The target is a non-specific lipid-transfer protein from Gerbera hybrida, one of a family of small, disulfide-rich plant proteins. The site is mostly helical, bringing together the N-terminal helix, a helix from the middle of the chain and a short stretch near the C-terminus.

Target sequence: ISCGQVTSGLVPCFGYLAAGGPVPPACCNGVRGLNNAAKTTPDRQTACGCLKGILAANTRINLNNANSLPGKCGISIGYKITPNIDCSKIH

Starting nanobody: QLQLVESGGGLVQAGGSMRLSCAASRNIEDYLIGWHRQAPGKQRELVAKIFAVLTNYADSVKGRFTISRDNTKNTVYLQMNSLKVEDTAVYYCAATDHAIDRKYWGQGTQVTVSS

Here is the predicted structure of the unmutated complex.
Amino acid sequence: ISCGQVTSGLVPCFGYLAAGGPVPPACCNGVRGLNNAAKTTPDRQTACGCLKGILAANTRINLNNANSLPGKCGISIGYKITPNIDCSKIH
Amino acid sequence: QLQLVESGGGLVQAGGSMRLSCAASRNIEDYLIGWHRQAPGKQRELVAKIFAVLTNYADSVKGRFTISRDNTKNTVYLQMNSLKVEDTAVYYCAATDHAIDRKYWGQGTQVTVSS
Repeated sequence: ISCGQVTSGLVPCFGYLAAGGPVPPACCNGVRGLNNAAKTTPDRQTACGCLKGILAANTRINLNNANSLPGKCGISIGYKITPNIDCSKIH
Repeated sequence: QLQLVESGGGLVQAGGSMRLSCAASRNIEDYLIGWHRQAPGKQRELVAKIFAVLTNYADSVKGRFTISRDNTKNTVYLQMNSLKVEDTAVYYCAATDHAIDRKYWGQGTQVTVSS
């Protein structure tokens, strides 16, 4: 898994991540696809680092919307999305 | 270990253009890459950053500077247009691996804008 892959999968979500409102179907397809692709502990740690990079590069993202998104797409990721996650603790 | 080497700096007249390059010793696809600058007597400040397709700029350079990258060359660029005397600084390339919270810096390249 790469951060190009993670970012591309989440592009349909950026409107929701910034402004809230309805989650586009393409966004949830991307979320589910990334969840399915991140099969190993190293994959999930890499994805965690990518999420931190996205937050650092896109300052319009609302953290409440980011944390609500997995559940709105039927996914549980098991940690809170913050700029300072310790990705080495993701299993 | 990631090594970063900046190039392209020098002397330029106000209103002119210049392109900086940051060459990495390995693939930088998953790194957040930033250009920072430090003028004499001032703190180092972020100028621009890029992560995948996402870019962000300091207000003082918006519309004048463009960050881009070429993954096939492991290189990030800073195109600087409409240069001002206030842009005079040492420009540093930085790369951040957010998965392990590690940051790497280049040695810097001097940009001098004369009036």

Numbering is sequential along each chain, with no antibody scheme applied. All structures and outcomes here are computed predictions, and none is a measurement.

The first step is D30N in CDR1, and the prediction places it above the starting design. Both aspartate and asparagine rest against target C3 and hydrogen-bond to its backbone. The edit removes a charge while keeping the shape, but the unchanged contacts do not explain the gain. This variant becomes the incumbent.

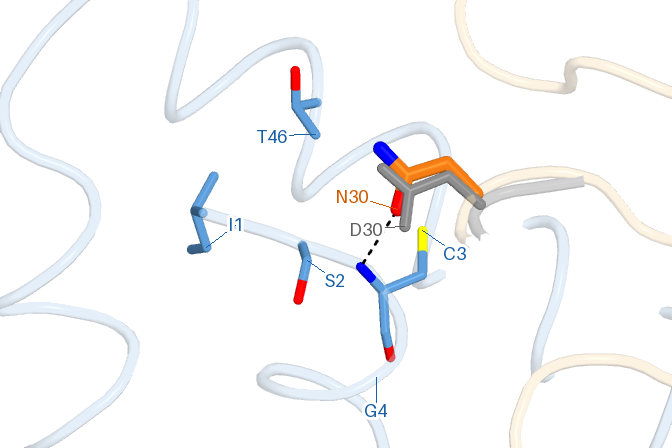
D30N beside target S2, C3 and G4, with the old side chain gray, the new one orange and target residues blue. The close-ups each come from a single predicted structure, whose polar contacts are dashed; the text follows the consensus of the predictions, so the two can differ.

Grafting N56E onto the incumbent's CDR2 leaves its modelled grip about the same. Asparagine only grazes target A57 and T59, whereas the longer glutamate lies along A57, N58 and T59 and hydrogen-bonds to T59 and its backbone. The cost of desolvating a carboxylate may cancel those gains. The binder keeps N56.

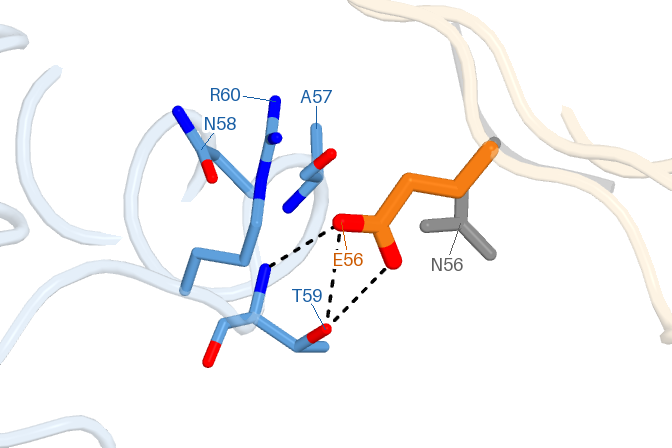
N56E with target A57, N58, T59 and R60.

For the variant combining N30F in CDR1 with F51Y, A52H and L54Y in CDR2, predicted affinity falls sharply. In the incumbent, binder F51 sits against target C3, C50, G53 and I54, binder A52 against target T7, and binder L54 against target T7, F14, I54 and A57. The variant cannot be placed reliably, so its contacts are unknown. Larger, more polar CDR2 side chains may suit this mostly apolar surface poorly, but no single edit can be blamed, and all are dropped.

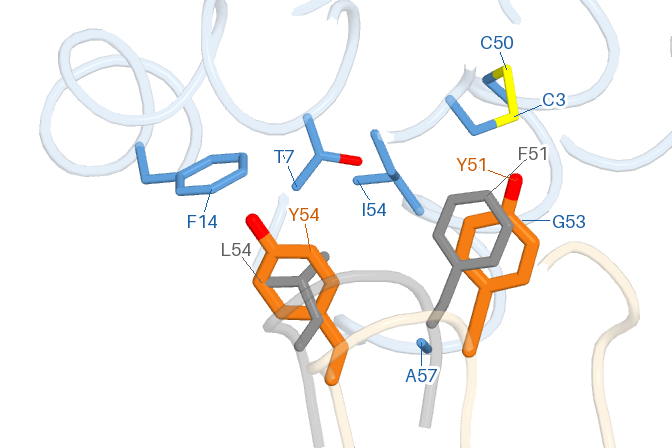
F51Y and L54Y among target C3, T7, F14, C50 and I54.

A99V, in CDR3, is predicted to be about level with the incumbent. Alanine brushes target Q45, G49, C87 and S88; valine settles against Q45 and C87 and makes a main-chain hydrogen bond with S88. Binder D101, however, now lies near target D86, and that repulsion may offset the closer fit. The edit is not kept.

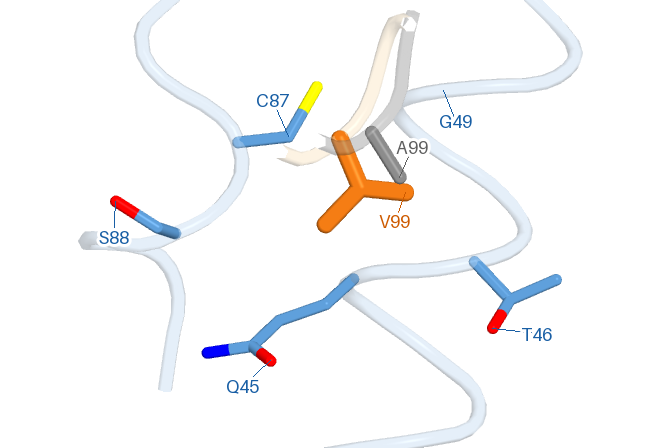
A99V near target Q45, C87 and S88.

Putting A99Y at the same position loosens the predicted grip. Tyrosine also contacts target Q45 and C87, and hydrogen-bonds to Q45, but neighbouring binder H98 trades target G49 for A56. Since valine is tolerated, the larger ring may be displacing the loop. Alanine stays.

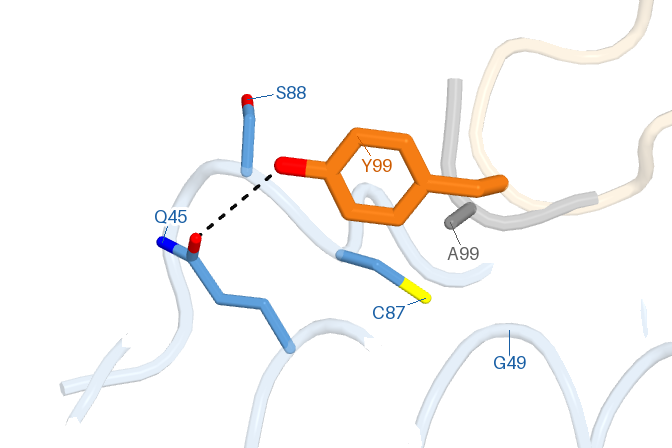
A99Y with target Q45, G49, C87 and S88.

With F51H in CDR2, expected affinity stays about level. Histidine covers the same target residues as phenylalanine, C3, C50, G53 and I54, and adds a hydrogen bond to the C50 backbone. Either flat ring seems to fit, with the new bond perhaps just paying for burial of a more polar group. The incumbent retains F51.

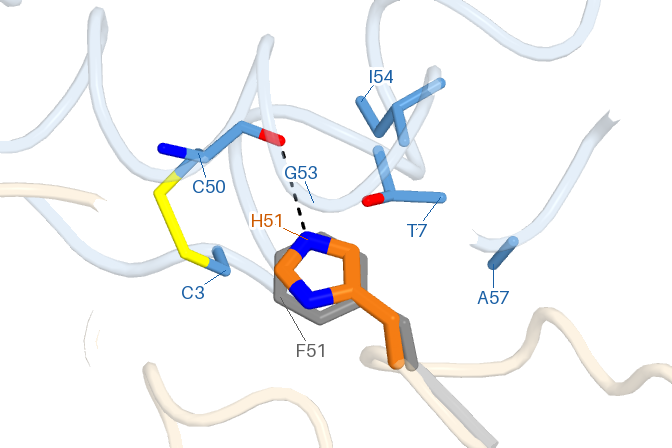
F51H among target C3, C50, G53 and I54.

The next step combines E29D, V53I, N56G and K103T, and the calculation puts it on a par with the incumbent. At binder position 29, the shorter acid keeps the hydrogen bond to target S2 and exchanges packing there for a bond to the G4 backbone. Isoleucine firms up a marginal contact with target T7, while glycine gives up a light touch on target A57 and T59. Neither residue at CDR3 position 103 steadily engages the target. These small changes may balance out, and none is carried forward.

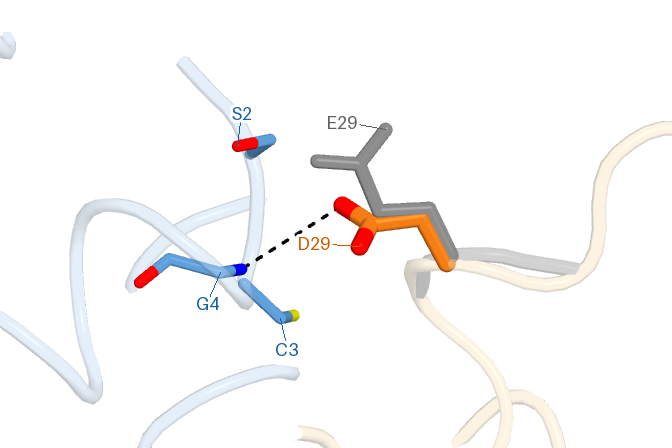
E29D beside target S2, C3 and G4.

Adding E29H, L32V, L54F and H98S together greatly weakens the modelled hold. In CDR1, position 29 lets go of target S2, N30 loses its bond to the target C3 backbone, and position 32 moves from target A56 to G53. In CDR2, phenylalanine reaches target N58 but leaves T7. In CDR3, serine keeps target G49 and K52 but no longer covers G53. The losses span all three loops and cannot be pinned on one edit, so the incumbent stands.

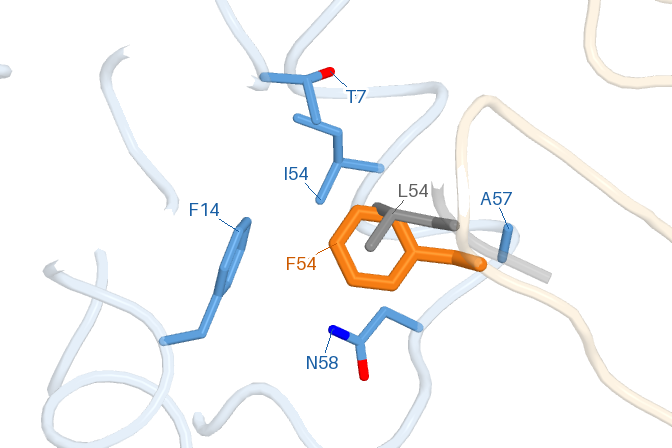
L54F with target T7, F14, I54, A57 and N58.

For A52V in CDR2, predicted affinity rises slightly. Alanine reaches only target T7, while valine also meets C3 and G4. Glycine leaves the helix surface open there, and a small branched side chain plausibly fills the space. The edit joins D30N in the new incumbent.

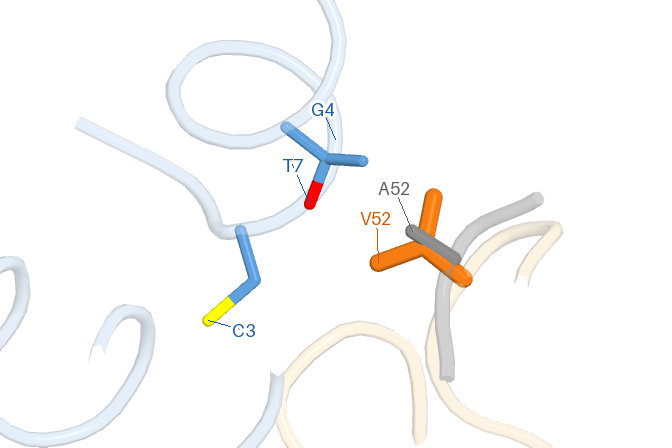
A52V beside target C3, G4 and T7.

The combination of E29S, V52Q, N56Q and H98W is computed to lie far below that incumbent. Serine loses a faint contact with the target's N-terminus, and binder Q52 gives up target G4, although binder Q56 gains a hydrogen bond to target T59. Tryptophan extends to target A56, but both its backbone hydrogen bond to target K52 and binder D101's salt bridge to that lysine disappear. Disturbing this polar anchor is a plausible cause, though no edit is isolated. The set is discarded.

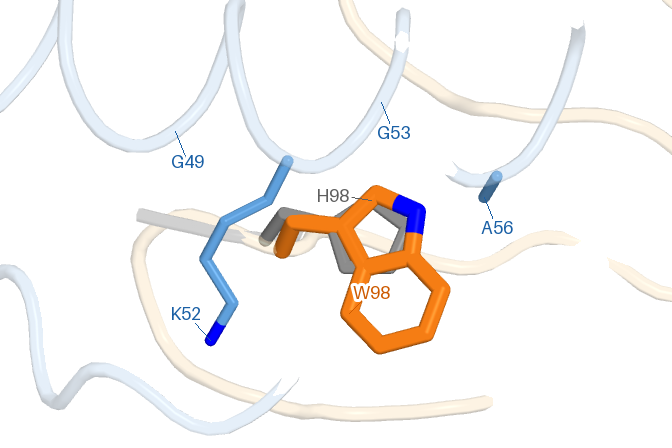
H98W with target G49, K52, G53 and A56.

Introducing E29D alone leaves the expected grip essentially unchanged. In this incumbent the glutamate only skims target S2 and C3, and aspartate skims just C3, so side-chain length seems to matter little at this edge. The edit is not adopted here.

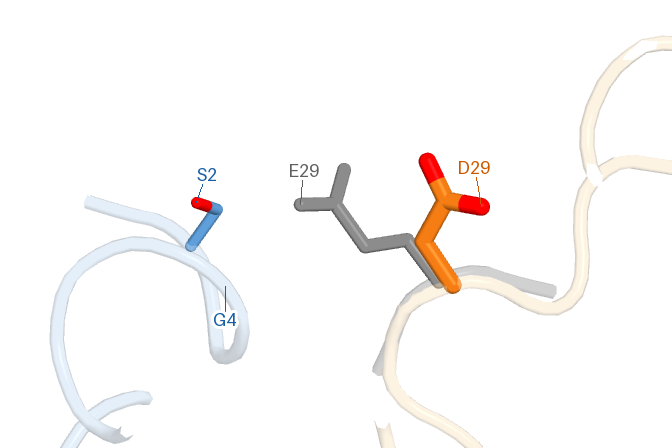
E29D near target S2 and G4.

With N30D, V53D, T55I and H98Y, computed affinity holds about level. Binder D30 keeps the bond to the target C3 backbone, binder D53 grazes target T7, and isoleucine loses threonine's slight contact with target A57. Tyrosine preserves histidine's contacts, including the backbone bond to target K52, and adds A56. Returning to D30 might be expected to cost something, so other edits may compensate. The incumbent is unchanged.

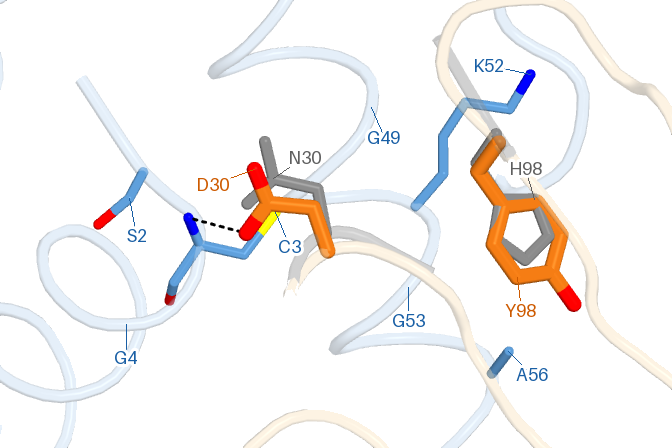
H98Y and N30D with target C3, G49, K52, G53 and A56.

A related set, E29D, N30D, T55I and H98Y, also comes out level in the prediction. Tyrosine again adds target A56, and binder D30 rests on target S2 as well as C3, while binder D29 and I55 make no lasting contact. Tyrosine appears to be accommodated, but its own contribution is unresolved, and the set is not kept.

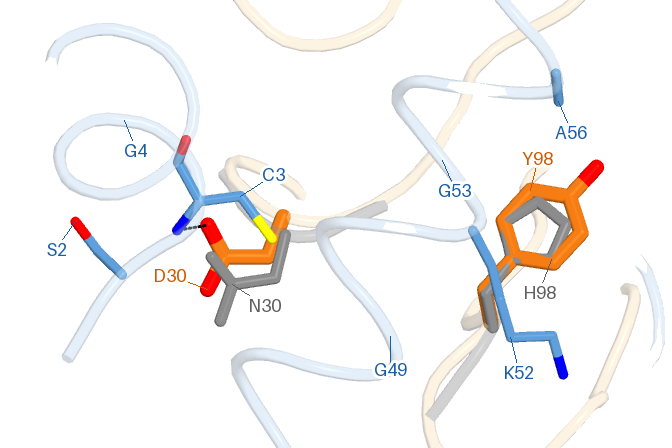
H98Y and N30D with target S2, C3, K52 and A56.

Grafting E29D, Y31L, V53F and H98Y onto the incumbent slightly tightens its predicted grip. Binder V53 has no steady contact, whereas phenylalanine lies across target T7, S8 and V11. Tyrosine gains target A56, this time without the backbone bond to K52. In CDR1, D29 only brushes target C3, and position 31 makes no steady contact before or after. The added apolar coverage by F53 is an attractive explanation, but that edit is not tested alone. All four are carried forward.

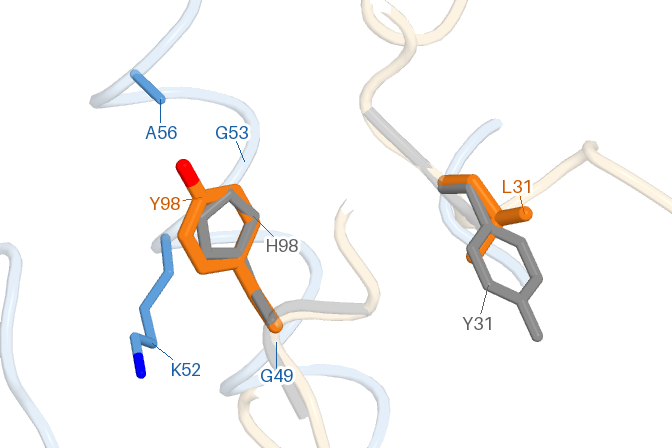
H98Y and Y31L, with target G49, K52, G53 and A56.

The best design overall carries E29D, D30N, Y31L, A52V, V53F and H98Y. It is predicted to be far better than the start, with a confidently modelled interface.

Final sequence: QLQLVESGGGLVQAGGSMRLSCAASRNIDNLLIGWHRQAPGKQRELVAKIFVFLTNYADSVKGRFTISRDNTKNTVYLQMNSLKVEDTAVYYCAATDYAIDRKYWGQGTQVTVSS

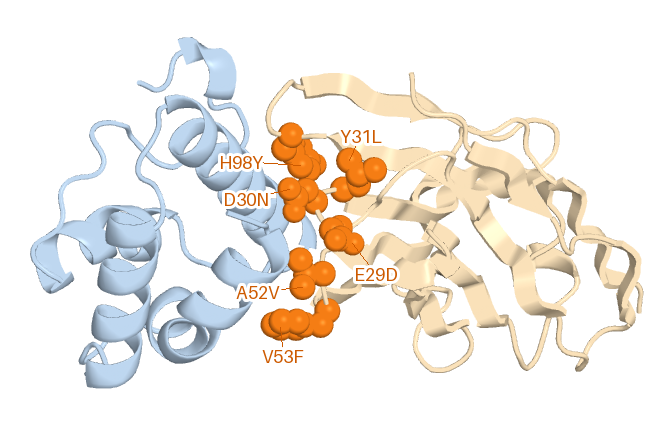
The final complex, with the target pale blue, the binder pale orange and side chains that differ from the start as orange spheres.

The predictions favor a largely apolar CDR2 at the centre of the interface. That means a flat ring at binder position 51 against target C3, C50, G53 and I54, a compact valine at 52 over target G4, and leucine at 54 spanning target T7, F14, I54 and A57. Phenylalanine at 53 may usefully extend this patch to target V11.

Around that centre, the favored binder has asparagine at 30 bonding to the target C3 backbone, L32 and K49 holding target A56, histidine or tyrosine at 98 along the middle helix, and D101 paired with target K52. Binder position 99 does best kept small. The predictions argue against enlarging several central side chains at once, and against combinations that break the bond to target C3 or the salt bridge to target K52. Extra hydrogen bonds at the rim, such as those to target T59 or Q45, bring no predicted gain by themselves.